Q: The target is an anti-sigma factor antagonist from Spartinivicinus, possibly just one domain of it.

Target sequence: MGQVFRVSEKHSFYLVKLHFDLDYKTSSPLMLRLNRLLADLNKDLVIDLSTVSYIDSAGLRVLLCLCKLVRGQGRQAFLMGLNSQPYGLIKLTKMAQHFHLIESVEQYYDICSALR

Starting minibinder sequence: MSKEEIAEELIKMKDKASREEFAEYLVDVFSKFNPGAAEELKKVLKGFKNKDSQLKFFLSLIDIFLDQ

Folding the sequences together gives this model.
């Protein structure tokens, strides 16, 4: 478990802030913890990636799995603050359409207003 | 062609090529997987400090396509 991340519950979403690279070493433990945390939660998910400088294929698969989990509950997943390398991987693999990409929590609220 | 065979070939090319030549080679190889994304890969590769980091990223990238 040596990786620390923060989960904050807000009125309409959970905010998950990650502080480490998403790679083969970090992805399985993260997925297990978040899968259990999110299994019975009925809110949107915002993943703050602003302090994550690197993701690989294992990390991307975790983000996709979390998106599928949240969508299976009738909710939406958002990736916030993508840095250039993580954004590049998502774009190069044609995965951008699976997520709402935002820069701030204010944009989350804007999108949620428009979707309603 | 297996992921291991691709990696061995890329390591050989890395050791022979200049940094610019190696980046161009990676873009050429990637065009077989995603022909429309050459310019985006060029941009991403510029963000790495050296050829080893570029190779590590590239192998992770193609792993997604080879894994189906």

A: Every structure and outcome here comes from prediction, and none of it rests on measured binding.

Q: What does I64->Q do in the binder's fourth helix?

A: It gives a large predicted loss. Binder I64 rests against target S57, L89 and T93, whereas with glutamine the binder cannot be placed reliably. A polar amide probably suits this partly oily patch poorly. The starting design remains the parent.

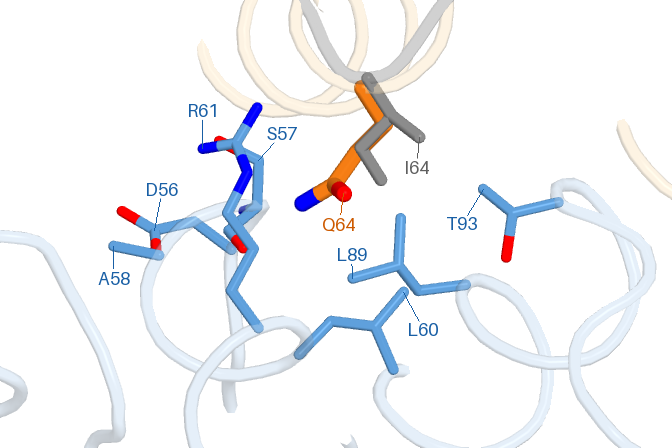
I64->Q, overlaid on the parent's pose near target S57, L89 and T93, with the old side chain gray, the new one orange and target residues blue. Only one of the repeated predictions is pictured each time, with dashes for its possible hydrogen bonds; the text counts only contacts that most of the models share.

Q: How about N34->E together with F57->V?

A: This mutant is a far poorer predicted binder. In the parent, binder N34, in a loop, hydrogen-bonds to the backbone of target L92, and binder F57, in helix 4, lies against target Q85, L89 and L92. The mutant has no dependable docking. Glutamate lacks the amide donor and valine is much smaller than the ring, so either could be responsible.

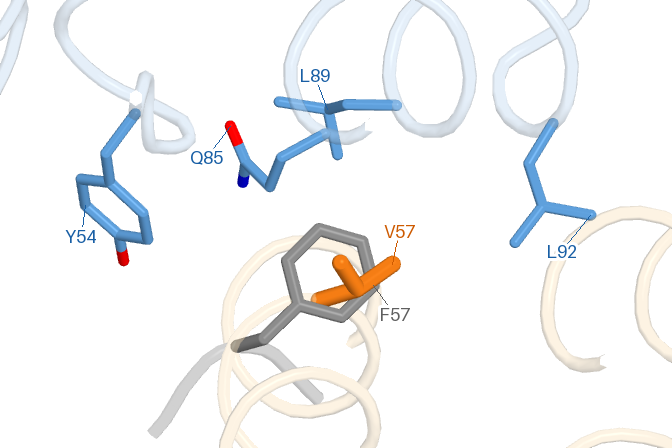
F57->V near target Y54, Q85, L89 and L92.

Q: And S53->R with D63->E, both in helix 4?

A: The pair is predicted to be beneficial and becomes the parent. Binder position 53 makes no consistent contact with either side chain. Binder D63 hydrogen-bonds to target Y24 and S57, while the longer glutamate keeps only the bond to S57. These contacts don't explain the gain, and neither change can be credited alone.

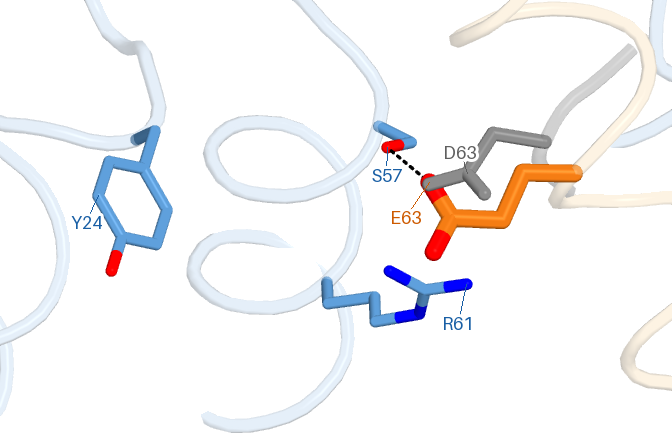
D63->E near target Y24, S57 and R61.

Q: What happens with F57->L and L61->T?

A: The predicted effect is strongly negative. Binder F57 and L61 sit a helical turn apart, both against target L89 and L92, and the mutant's placement is uncertain. Both changes reduce the nonpolar surface covering those leucines, a plausible cause.

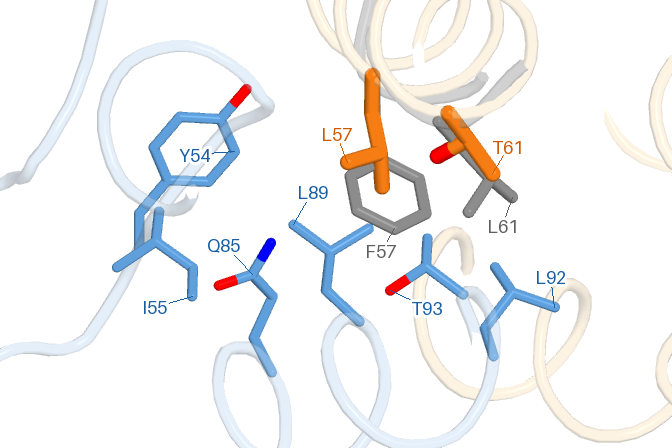
F57->L and L61->T near target Y54, L89, L92 and T93.

Q: What about F57->L alone?

A: That too is a large predicted loss. The contacts with target L89 and L92 again give way to an unreliable docking, so this change suffices without the threonine. Leucine is still hydrophobic, which suggests the site needs the size or flat shape of the ring.

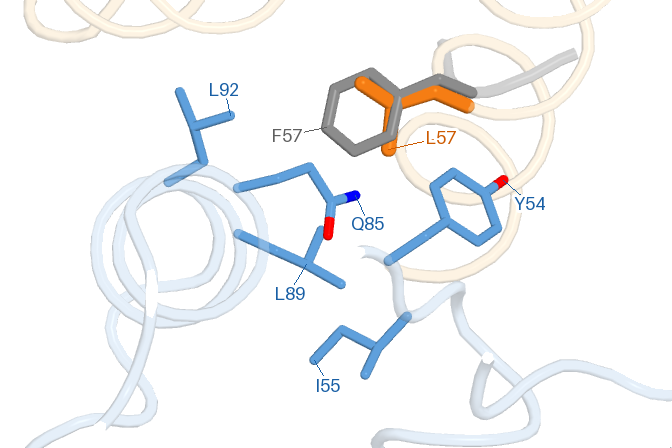
F57->L near target Y54, I55, L89 and L92.

Q: How does N34->W fare?

A: It is predicted to be deleterious. Binder N34 bonds to the backbone of target L92 and touches target K94. Tryptophan makes no lasting contact, and binder F30, in helix 2, also loses touch with target L92. The small amide seems to fit this edge in a way the bulky ring cannot.

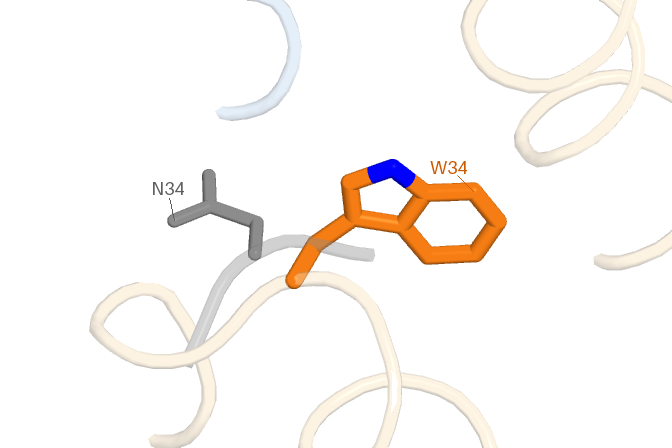
N34->W, with the old binder overlaid on the new pose and no target residue near enough to draw.

Q: What comes of F48->T, in the loop before helix 4?

A: A much poorer predicted binder. Binder F48 leans on target Y54, which threonine doesn't reach. Binder K56 picks up a contact with that tyrosine, but binder N34 loses target L92 and K94, and binder F65 loses target T93. The ring may help seat the whole binder.

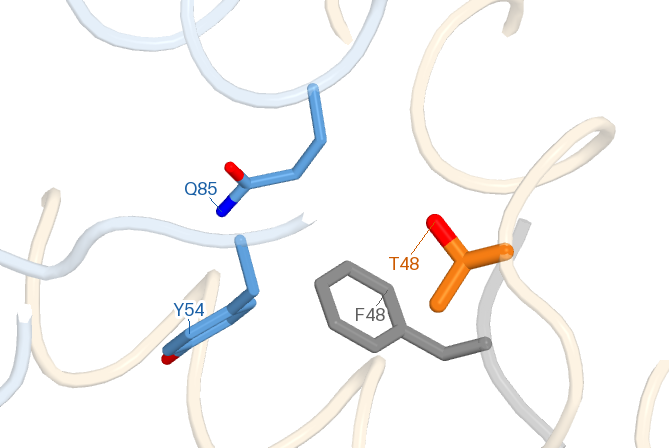
F48->T near target Y54 and Q85.

Q: And K42->R, in helix 3?

A: The predicted effect is positive, and this mutant is the new parent. Neither lysine nor arginine engages the target consistently, and the charge is the same, so the contacts offer no explanation.

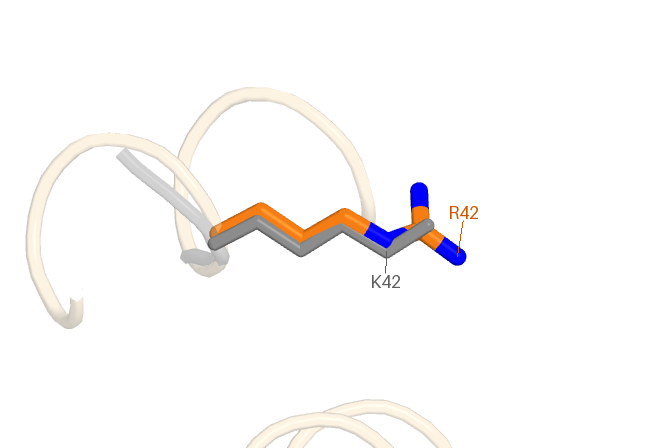
K42->R, with no target residue near enough to draw.

Q: What about combining F30->S and F57->I?

A: They are predicted to be highly deleterious. Binder F30 covers target L92, and binder F57 covers target L89 and L92. With both rings gone, no reliable complex emerges. Exposing those leucines is a likely cause, though the two changes can't be separated.

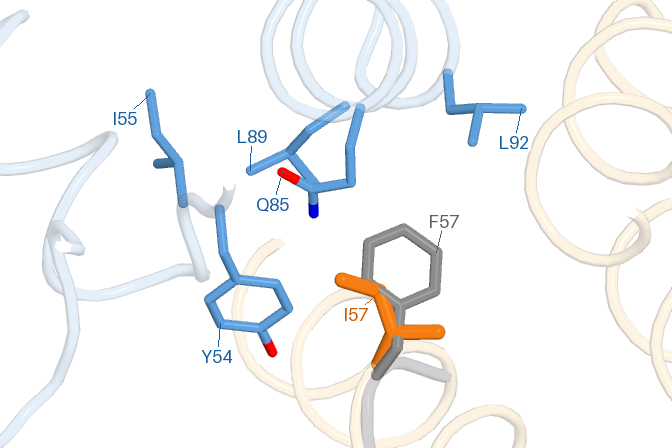
F57->I, overlaid on the parent's pose near target Y54, L89 and L92.

Q: What do E40->T and E63->S do?

A: Together they are predicted to be neutral, so the parent stays. Binder E40, in helix 3, touches target K91 and L92 and forms a salt bridge with K91; threonine retains only L92. Binder E63 hydrogen-bonds to target S57, whereas serine just grazes target S57 and R61. These polar links look dispensable, unless the changes offset each other.

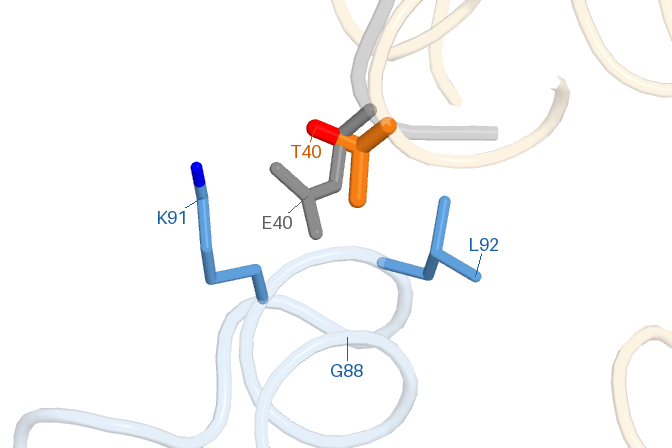
E40->T near target G88, K91 and L92.

Q: How about K3->E, in helix 1?

A: It brings a predicted loss. Neither residue holds a contact with the target. Elsewhere, binder I64 gains target L89, while binder V44 loses target G88 and binder S60 loses a hydrogen bond to target S57. The charge reversal may act indirectly, but the contacts don't show how.

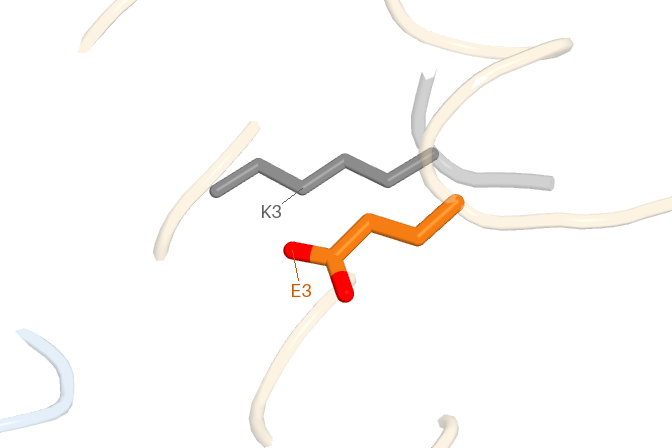
K3->E, with no target residue near enough to draw.

Q: And L61->I?

A: This mutant is a poorer predicted binder. Binder L61 touches target L92, and isoleucine touches both that and target T93. However, the salt bridge from binder E40 to target K91 disappears, along with binder V44's contact with target G88 and binder S60's bond to the backbone of target S57. The new shape may nudge the binder out of register.

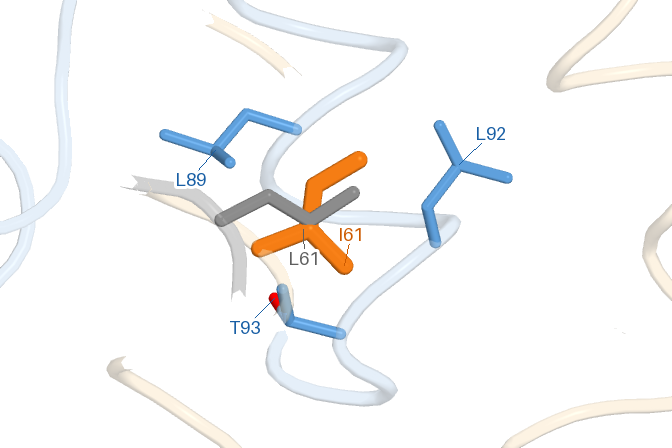
L61->I near target L89, L92 and T93.

Q: What is the effect of V44->I, in helix 3?

A: A large predicted loss. Both side chains meet target G88 and L92, and binder E40 gains a contact with G88, so the contacts don't account for it. Glycine lets a neighboring helix come very close, and there may be no room for an extra carbon.

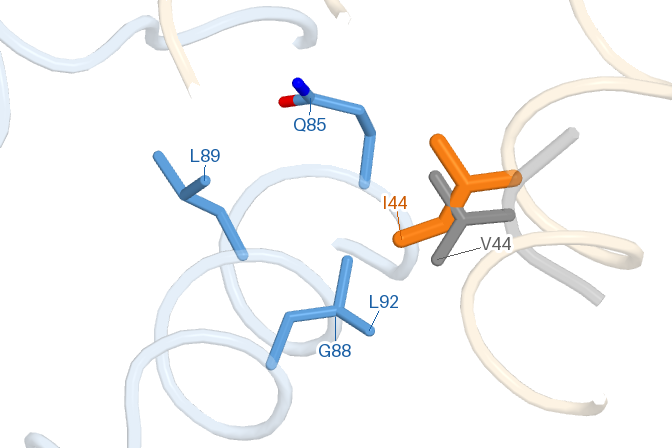
V44->I near target Q85, G88, L89 and L92.

Q: How does I64->W fare?

A: It is a better predicted binder and takes over as the parent. Binder I64 touches target S57 and T93. Tryptophan keeps both and extends to target L60, R61, L64 and M95. The broad ring probably fills a largely hydrophobic hollow that isoleucine only partly covers, consistent with the predicted loss for glutamine. Binder F48 also gains target Q85. The gain comes despite binder E63 losing its bond to target S57 and binder K43 approaching the similarly charged target K91.

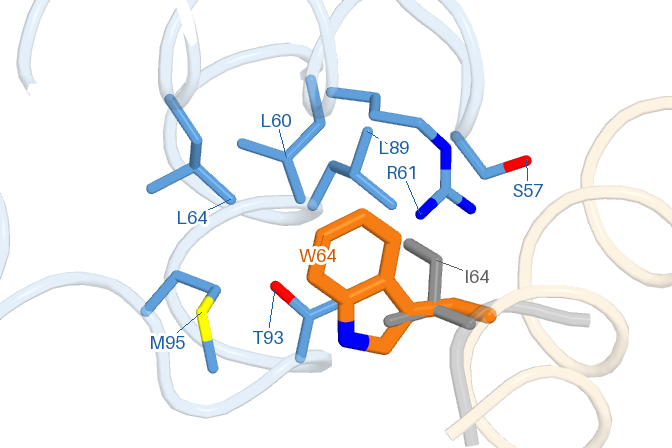
I64->W among target S57, L60, R61, L64, T93 and M95.

Q: What about F65->W with D67->N, at the end of helix 4?

A: The predicted effect is neutral, and neither change is kept. Binder F65 rests on target T93; tryptophan does too, while also reaching target K94 and hydrogen-bonding to the backbone of target L92. Binder D67 forms a salt bridge with target R61, which uncharged asparagine merely brushes. The changes may cancel, or both may matter little.

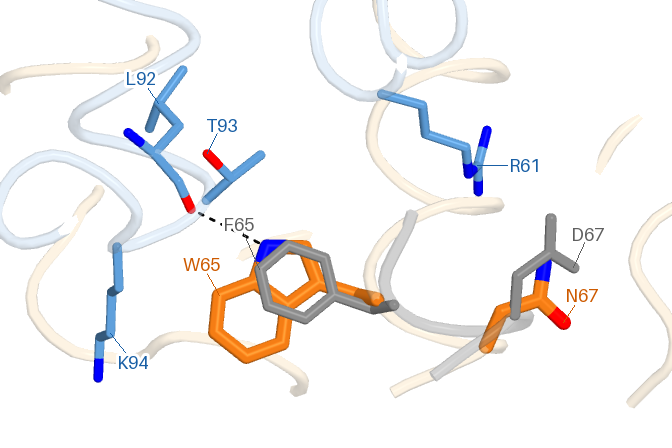
F65->W and D67->N near target R61, L92, T93 and K94.

Q: And F57->Y?

A: It is predicted to be strongly deleterious. Binder F57 contacts target Y54, L89 and L92. Tyrosine keeps Y54 and L89 but loses L92, and binder F48 comes away from target Q85. The hydroxyl may be hard to accommodate in a snug, nonpolar site, so an aromatic ring alone appears insufficient.

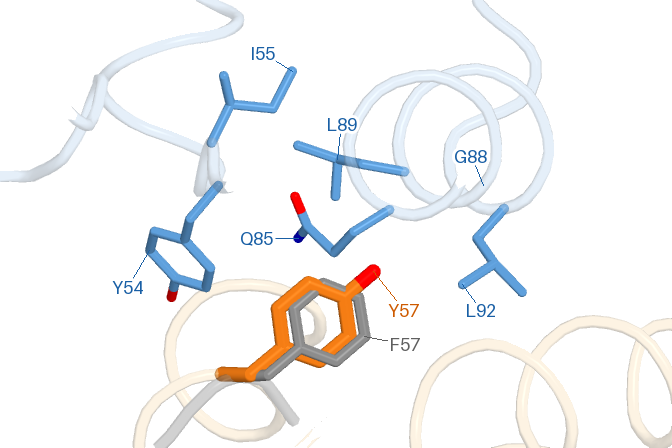
F57->Y near target Y54, Q85, L89 and L92.

Q: What does L61->V do?

A: It gives neither a predicted gain nor a loss, and the parent stands. Valine touches target L92 as leucine does. Binder N34 loses its bond to that residue's backbone, while binder K43 moves away from target K91. Since valine and isoleucine both branch near the backbone, branching alone can't explain isoleucine's predicted loss. Its greater length may matter, though it was tried in a different parent.

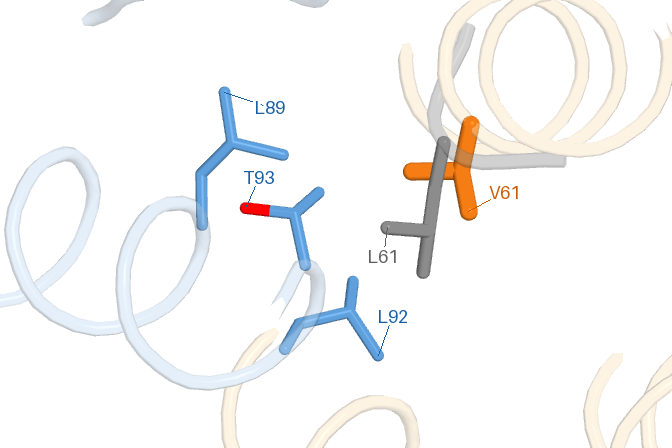
L61->V near target L89, L92 and T93.

Q: How about F57->Y together with W64->N?

A: The result is a far poorer predicted binder. In the parent, binder F57 covers target Y54, L89 and L92, and binder W64 spans the hollow around target L60, L64 and M95. The mutant has no trustworthy placement. Small, polar asparagine probably leaves the hollow unfilled, but tyrosine alone already gives a large predicted loss.

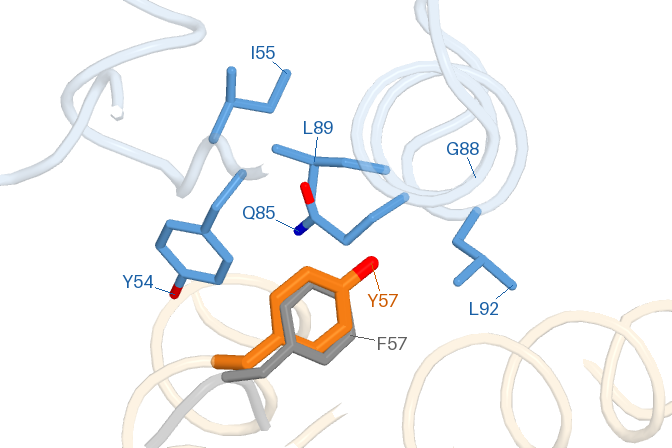
F57->Y near target Y54, I55, L89 and L92.

Q: And F57->M with L61->K?

A: The predicted effect is heavily negative. Binder F57 and L61 both help cover target L92, and with these replacements the docking is unresolved. Flexible methionine lacks the ring's shape, and lysine brings a charge to an oily surface. Either or both could be the cause.

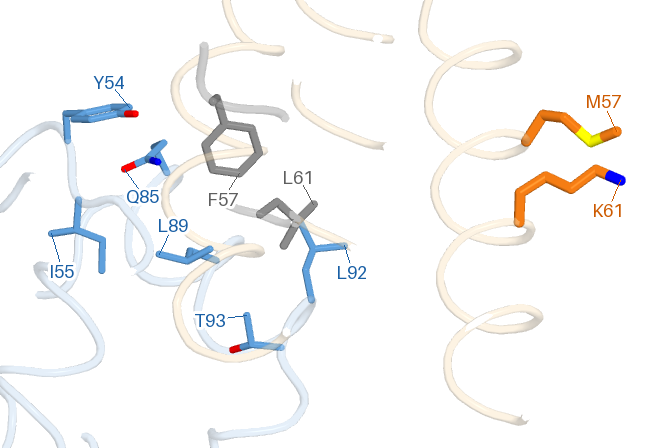
F57->M and L61->K, overlaid on the parent's pose near target Y54, L89, L92 and T93.

Q: Which design is best overall?

A: The parent carrying K42->R, S53->R, D63->E and I64->W. It is a far better predicted binder than the starting design, and its interface is modelled with confidence.

Final sequence: MSKEEIAEELIKMKDKASREEFAEYLVDVFSKFNPGAAEELRKVLKGFKNKDRQLKFFLSLIEWFLDQ

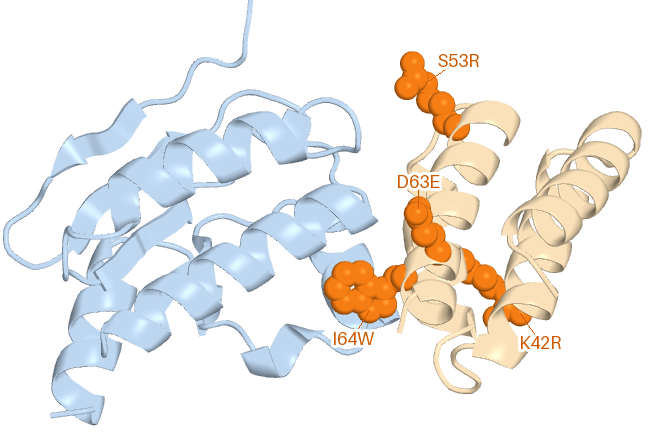
The whole final complex, with the target pale blue, the binder pale orange and side chains that differ from the start as orange spheres.

Q: What does this target want from a binder?

A: The predictions favor closely fitted nonpolar cover around target L89 and L92, supplied by binder F30, L41, F57 and L61. Binder position 57 prefers phenylalanine: leucine and tyrosine each give large predicted losses, and no mutant replacing it holds up. Binder position 64 favors tryptophan, reaching toward target L60, L64 and M95, and disfavors polar glutamine.

Around that core, they favor keeping binder F48 against target Y54, the compact binder V44 opposite target G88, and binder N34 beside the backbone of target L92. Binder position 61 accepts leucine or valine, with isoleucine less favored. The salt bridges to target K91 and R61 appear more negotiable, though each was replaced only alongside another change. Away from the interface, the predictions favor binder K3, R42, and R53 paired with the interface residue E63, without a clear structural reason. The main things to avoid are shrinking the rings at binder positions 48 and 57, adding polarity to the core, and adding bulk at binder positions 34 and 44.